The site on the bacterial small ribosomal subunit protein bS18 posed a problem of mixed chemistry. Aromatic and aliphatic side chains lay among acidic and basic ones, so a binder had to cover greasy surface without stripping water from charges that it could not pair. The binder here was a nanobody (VHH). All structures and outcomes below were computed, and none came from measurement.

Target sequence: MAQQRKQQRNNTPKKQEKRYCFFKAYDIEDVDYKDIETLRRFLSSNMKIKPRRKTGLSAKYQRKVAKAIKQARIAGLLGFTAK

Starting nanobody: QVQLQESGGGLVQPGGSLRLSCAASGLTISNYLMSWYRQAPGKERELVATTSLGGTMKQYADSVKGRFTISRDNAKNTVSLQMNSLKPEDTAVYYCNLAAFFPDEDDEYWGQGTQVTVSS

Here is the predicted structure of the unmutated complex.
């Protein structure tokens, strides 16, 4: 077994959460608007897009995620409100 | 209690195919990244494939691109790895992994592994 670590979140020094980008970390070039389970992770409980500080996305991917969420809402896959 | 159960491993000749499956219980997989890792004797565990929460965004190790396909079925709480054109260097124990979507969450779960052996 390679060194597998269960990292305790509260004990890890925060990276200030800036510039950490899920898509760059996993080498994913495009955001798929049909992947609603992933897109929901970028929405707050009131269905607003989380600010970059909370998402950890680069400015580029924050814009791509916002576009994908808009497309998903137009396609009827995501709602506009928390109800 | 969370459990991950791998299946589908075995002995296969070079050029053959196997389909690995991982069934999760004790949690709903839709909030987790799902991945397959492998570890050959004397080597470090390496990422083979990962898939997004909805299963449409996928990443593969260069050594398996075009030959392996990861898929997930959130309704059945399973993830699969279709392995085609197998080579002796694919011989390893394959592990199913569920990981938290954001790095500041630290939920991670591993299966016990299933052996894949590619030999004449």

Numbering runs sequentially along each chain and follows no antibody scheme. In the starting model, binder L33 in CDR1 lay against target F22 and Y26. In CDR2, S52, T56 and the G54 backbone hydrogen-bonded to target D35, while binder M57 rested among target F23, I28, V31 and their polar neighbours. In CDR3, F101 and F102 covered target R41 and F42, and binder E105 formed a salt bridge with that arginine. Mutations always refer to the binder, and each step was compared with the best design so far.

Step 1 introduced L53A in CDR2, and predicted affinity decreased. The leucine had lain across target E37, T38 and R41. Alanine kept the E37 and T38 contacts but no longer reached R41, and the binder shifted. New contacts elsewhere apparently did not make up for the change, so the starting design was retained.

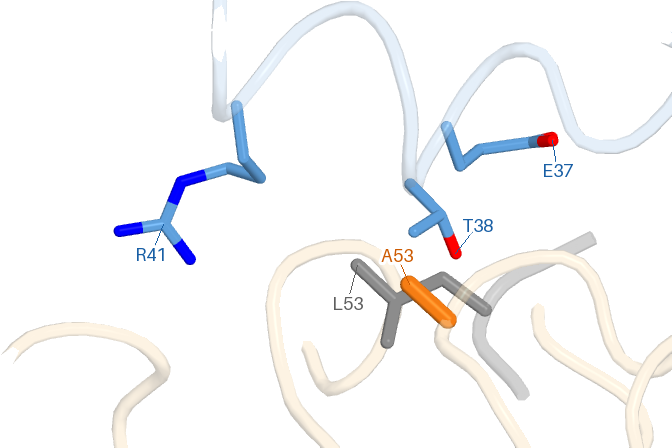
L53A beside target E37, T38 and R41, with the old side chain in gray, the new one in orange and target residues in blue. Throughout, dashed lines are the polar contacts of just the one model drawn; a bond that most other predictions lack is treated as absent in the text.

Step 2, G55A, gave a poorer predicted binder and was dropped. Both residues only grazed target D35, so their contacts did not explain the result. Glycine allows backbone angles that strain other residues, and the shift in pose suggested that this part of CDR2 depended on that freedom.

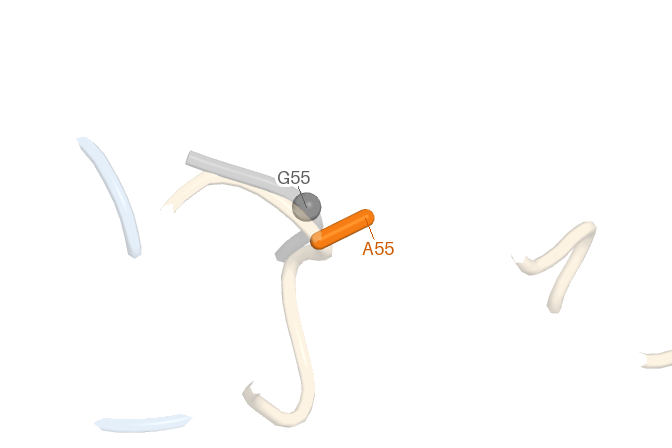
G55A, with no target residue near enough to be drawn.

Step 3 combined S52R, L53R, D104S and D106G, and predicted binding was greatly reduced. The variant could not be placed reliably on the target and was discarded. The mutations removed the serine that bonded to target D35 and put a positive charge where leucine had met target R41. Either could have hurt, as could losing the two CDR3 aspartates.

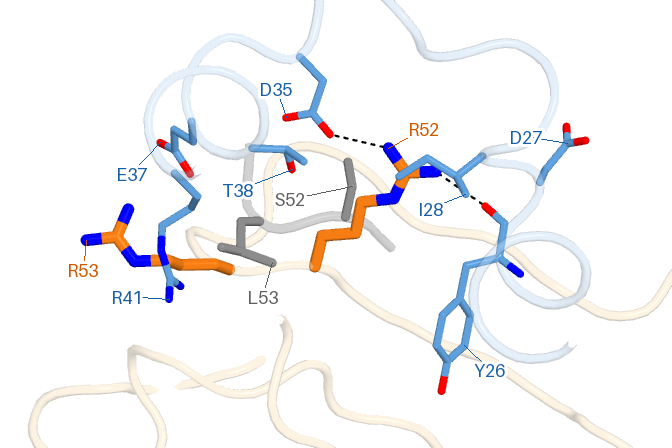
L53R and S52R, with target residues including D35, E37, T38 and R41.

In step 4, D106N improved predicted binding and was carried forward. The aspartate had skimmed target K6, and the asparagine came just as loosely alongside target Q7 and R9. Such marginal contacts offered no clear reason for the gain.

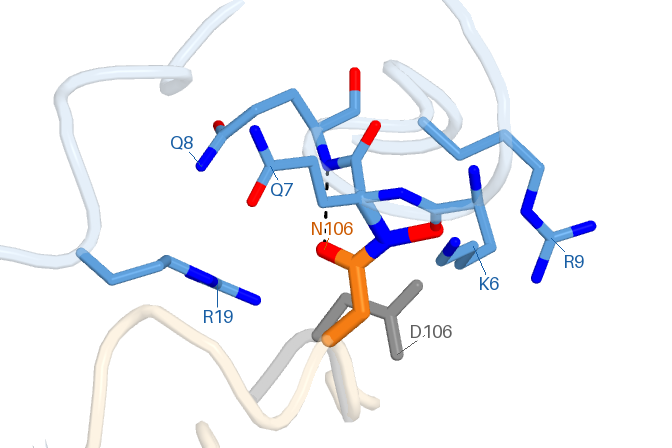
D106N near target K6, Q7, Q8, R9 and R19, with the old binder laid onto the new pose.

Step 5 brought N31D, L53P, F102L and the reversal N106D, and predicted affinity increased. In a shifted pose, binder D31 lay against target R41 and made a backbone hydrogen bond to it, where asparagine had hardly reached. Binder P53 stayed on target E37 and T38, and binder L102 on target F42 and T55, but both gave up R41. An acidic neighbour may have suited that arginine, although no single mutation could be credited. All four were kept, so position 106 was aspartate again.

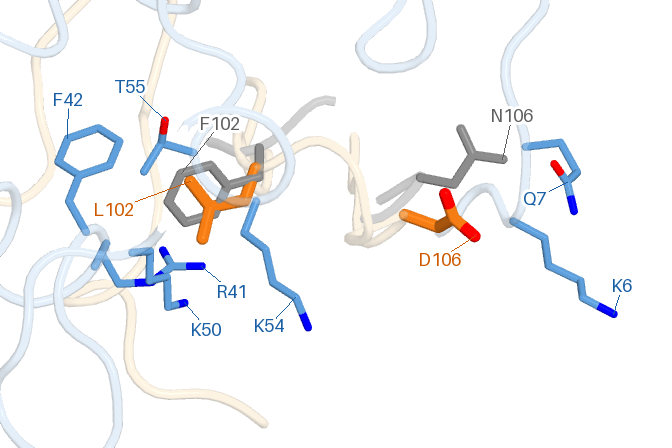
F102L and N106D, with target residues including K6, R41, F42 and T55.

With S35P, A100I, L102E and E105R, the design of step 6 was expected to be a much weaker binder and was set aside. Arginine at 105 lost the salt bridge to target R41, and glutamate at 102 lost the leucine's hold on target F42 and T55. Binder D31 and F101 also came away from R41. New contacts with target Y26, including one from the proline, were seemingly small compensation.

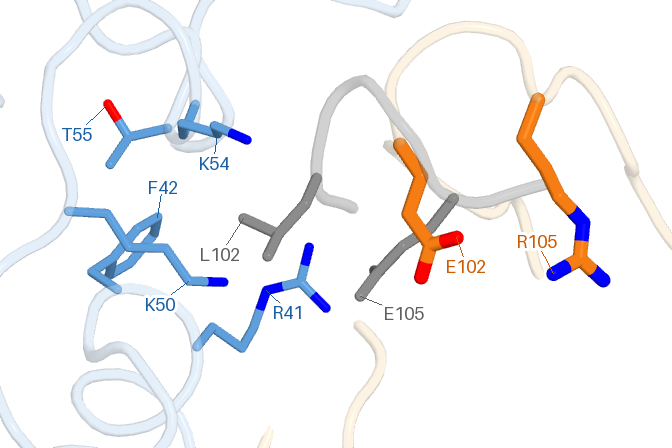
L102E and E105R with target R41, F42, K50, K54 and T55.

Step 7 paired M57P with Y109F, and predicted affinity fell sharply. No dependable pose emerged, and neither mutation was kept. Methionine had spanned target F23, I28, V31, D32, D35 and T38, whereas the tyrosine had met only target Q4. Proline is too short to fill the same space and restricts the backbone, making it the likelier cause.

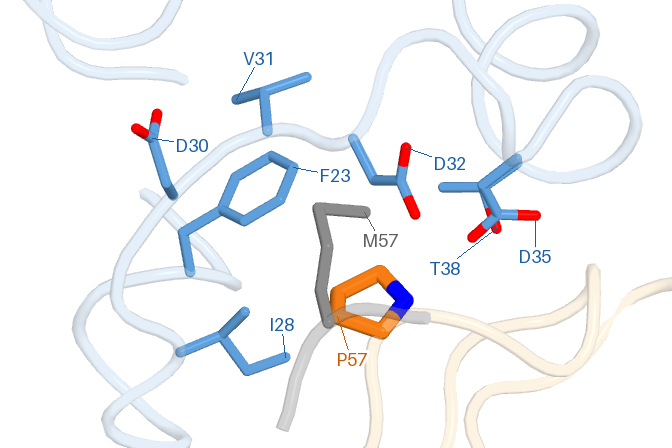
M57P among target F23, I28, D30, V31, D32, D35 and T38.

Step 8 tried P103H, which reduced predicted binding and was not retained. Proline had rested on target K54, T55 and G56, with a backbone hydrogen bond to target Q16. Histidine reached target Y20 and bonded backbone to backbone with K54, but lost T55 and Q16. Binder E105 also lost its backbone bond to target K15, suggesting that CDR3 had settled less favorably.

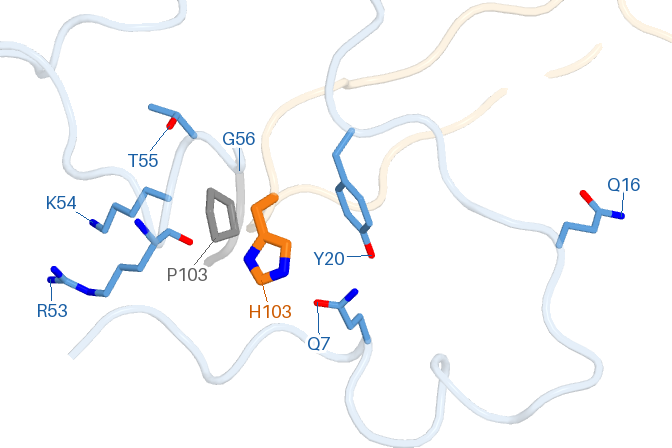
P103H, with target residues including Q16, Y20, K54, T55 and G56.

Step 9 made L33R, G55A, T56S and N97R together and yielded a far poorer predicted binder, which was discarded. Its position on the target was uncertain. G55A had already been unfavorable alone, and L33R put a charge where leucine had met the rings of target F22 and Y26. Serine at 56 retained a hydroxyl, but whether it still bonded to target D32 and D35 was unknown.

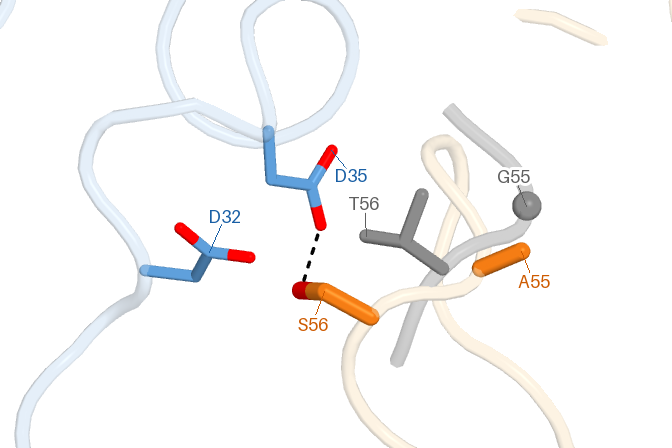
T56S and G55A beside target D32 and D35.

In step 10, S30F and T50S greatly decreased predicted affinity and were dropped. Binder S30 had been at the fringe of target E37, and binder T50 had leaned on target Y26. Added bulk at the former or a missing methyl group at the latter might have mattered, but without a trustworthy pose the size of the loss went unexplained.

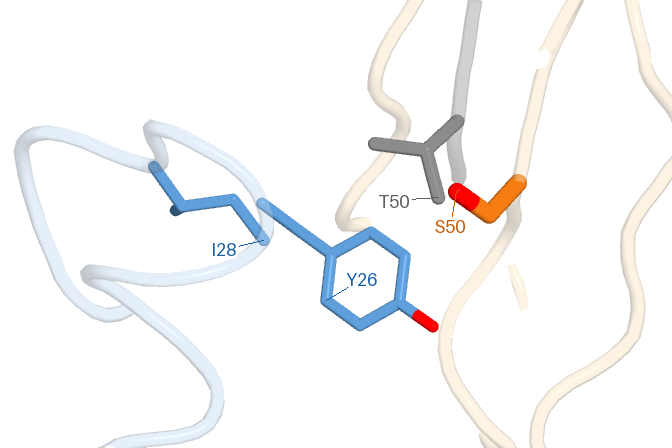
T50S beside target Y26 and I28.

Step 11 combined L33W, F101W, L102G and E105Q, leaving predicted binding essentially unchanged. Binder W33 spread over target F22, F23, Y26 and I28, and binder W101 met target R19 and F22, with a backbone bond to R41. Meanwhile, positions 101 and 102 left target F42 and the salt bridge disappeared. Broader aromatic packing may have offset those losses. The best design so far stayed in place.

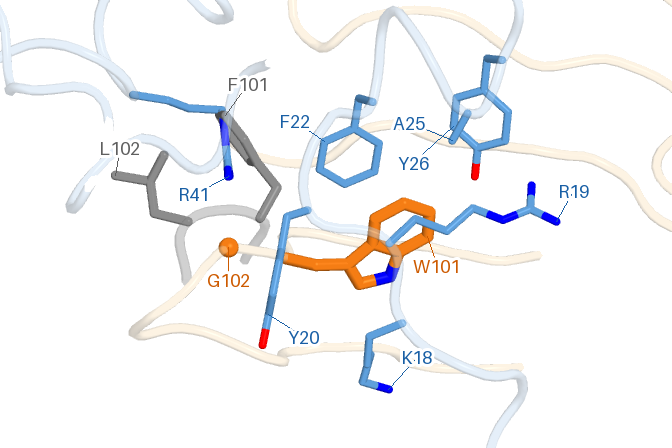
F101W and L102G, with target residues including R19, Y20, F22 and R41.

After S35Y and N97F in step 12, the nanobody was expected to be a much weaker binder, and the pair was rejected. Neither ring gained real contact with the target, while the pose moved and binder Q59 let go of target D27. These positions usually lie in neighbouring strands of the nanobody fold, so crowding within the binder was a possible cause.

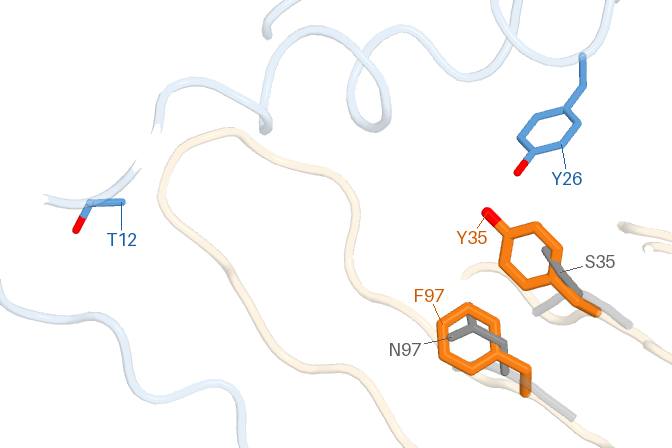
S35Y and N97F with target T12 and Y26.

Step 13, T56R with L102F, lowered predicted affinity and was not kept. Arginine formed a salt bridge with target D32, but sacrificed the threonine's side-chain hydrogen bonds to D32 and D35 and approached the like charge of target K34. Phenylalanine added contact with target R41, while binder P103 lifted off target K54, T55 and G56. Either mutation could have been responsible.

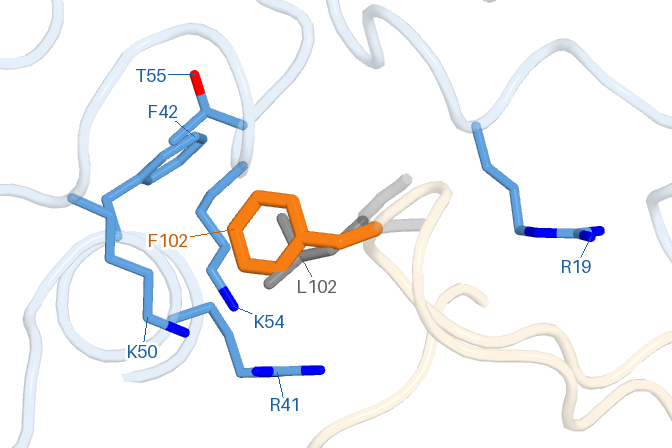
L102F, with target residues including R41, F42 and T55.

Step 14 introduced L33A and F101L, producing a better predicted binder that became the best design so far. Alanine kept target F22 but released Y26. Leucine kept the phenylalanine's packing against target F22, R41 and F42, without its backbone bond to target Y20. Since contacts were lost, they did not account for the gain; perhaps the smaller side chains fitted around F22 with less strain.

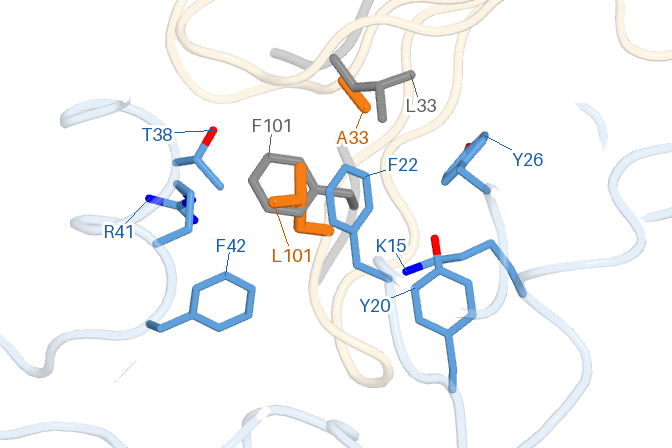
F101L and L33A, with target residues including Y20, F22, Y26, R41 and F42.

In step 15, S30G and S52T left predicted affinity about the same and were not adopted. Threonine preserved the hydrogen bond to target D35 and added contact with target F22 and T38, while binder position 30 remained peripheral. Either small hydroxyl side chain appeared to serve at 52.

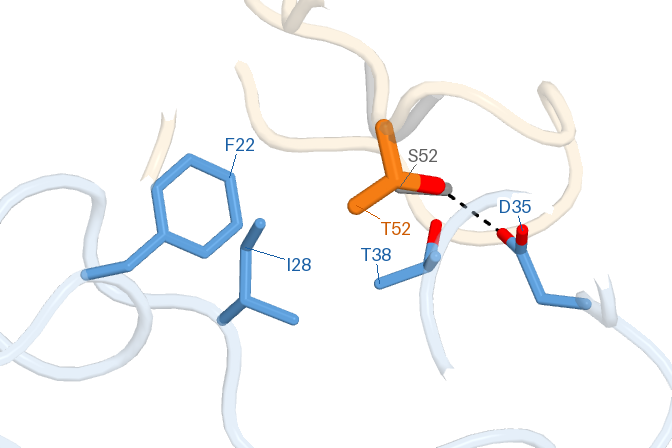
S52T among target F22, I28, D35 and T38.

Step 16 paired G54S with L102W, and predicted binding was sharply reduced. The variant had no reliable pose and was dropped. The glycine backbone had bonded to target D35, and the leucine had fitted against target F42, K50 and T55. Serine may have distorted CDR2, or tryptophan may have been too large for its site.

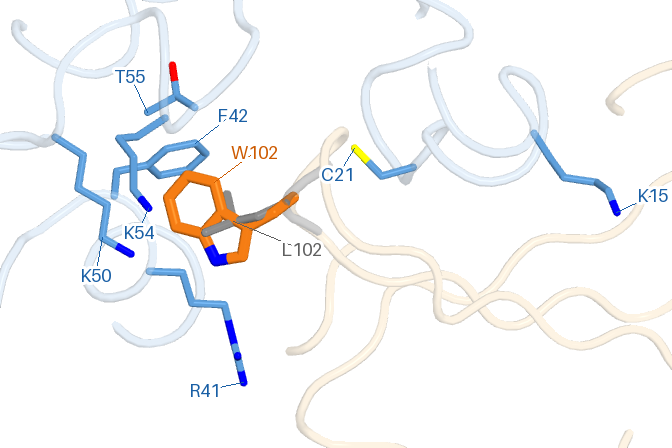
L102W, with target residues including R41, F42, K50 and T55.

Step 17 tested G55Y alone, giving a far poorer predicted binder that was also discarded. Its placement could not be established. Because glycine had scarcely touched target D35 and even alanine had been unfavorable, the loop probably needed glycine's flexibility or had no room for a side chain.

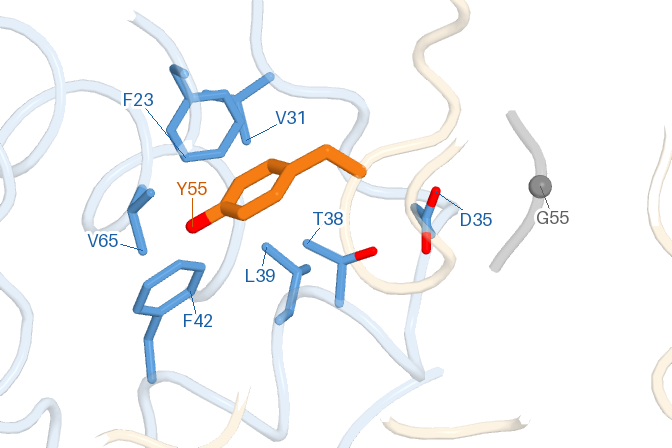
G55Y laid onto the earlier design's pose, with target residues including F23, V31, D35, T38, L39 and F42.

Step 18 combined S52G and P103I, and predicted affinity decreased steeply. Isoleucine packed along target R19, K54, T55 and G56 and made backbone bonds to K54 and T55, though it left Y20. Glycine, however, removed the serine's hydrogen bond to target D35, and binder T56 stopped packing against that aspartate. Weakening this polar cluster was a plausible cause, although the proline's loss may also have counted. Neither mutation was kept.

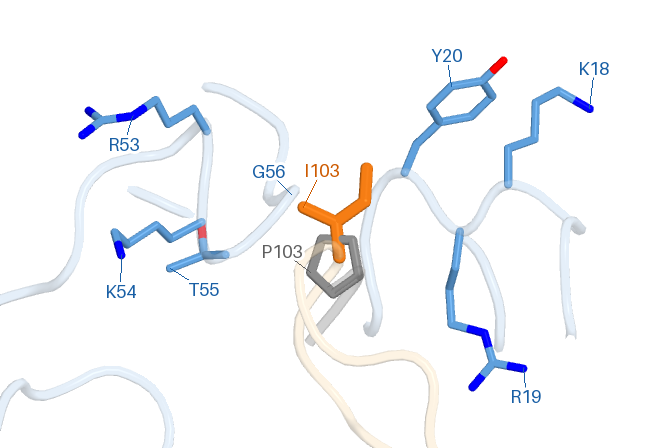
P103I, with target residues including R19, Y20, K54, T55 and G56.

The best design overall was that of step 14, carrying N31D, L33A, L53P, F101L and F102L. Its interface was modelled with confidence, and it was expected to be a much stronger binder than the starting nanobody.

Final nanobody: QVQLQESGGGLVQPGGSLRLSCAASGLTISDYAMSWYRQAPGKERELVATTSPGGTMKQYADSVKGRFTISRDNAKNTVSLQMNSLKPEDTAVYYCNLAALLPDEDDEYWGQGTQVTVSS

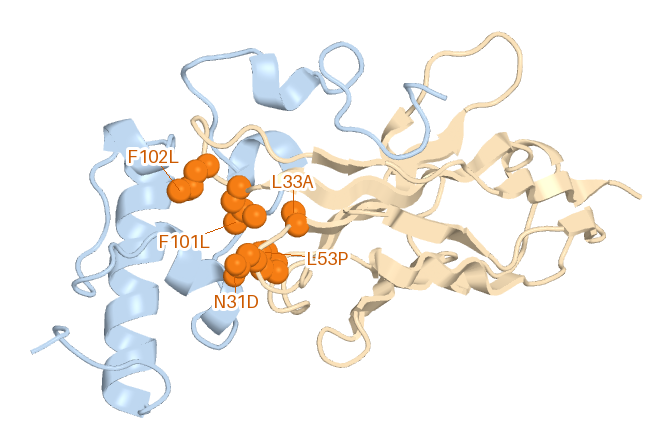
The whole final complex, with the target in pale blue, the binder in pale orange and side chains that differ from the start as orange spheres.

The predictions favored a compact CDR2 wrapped around target D35, with small hydroxyl side chains at binder 52 and 56 and glycines at 54 and 55. The evidence was clearest for G55, which was mutated on its own. Beside this cluster, the favored design used a long nonpolar M57 to cover target F23, I28 and V31, and P53 to meet target E37 and T38.

Over target F22 and F42, the predictions favored modest aliphatic side chains: alanine at binder 33 and leucines at 101 and 102, followed by proline at 103 against target T55 and G56. Target R41 was flanked by acidic binder residues at 31 and 105. Most of these preferences came from grouped mutations, and one tryptophan-bearing variant held level without the salt bridge. The changes to avoid were any of the tested side chains at 55, arginine in CDR2, proline at 57, large rings at binder 35 and 97 together, and combinations that lost the hold on target R41 and F42 with little gained in exchange.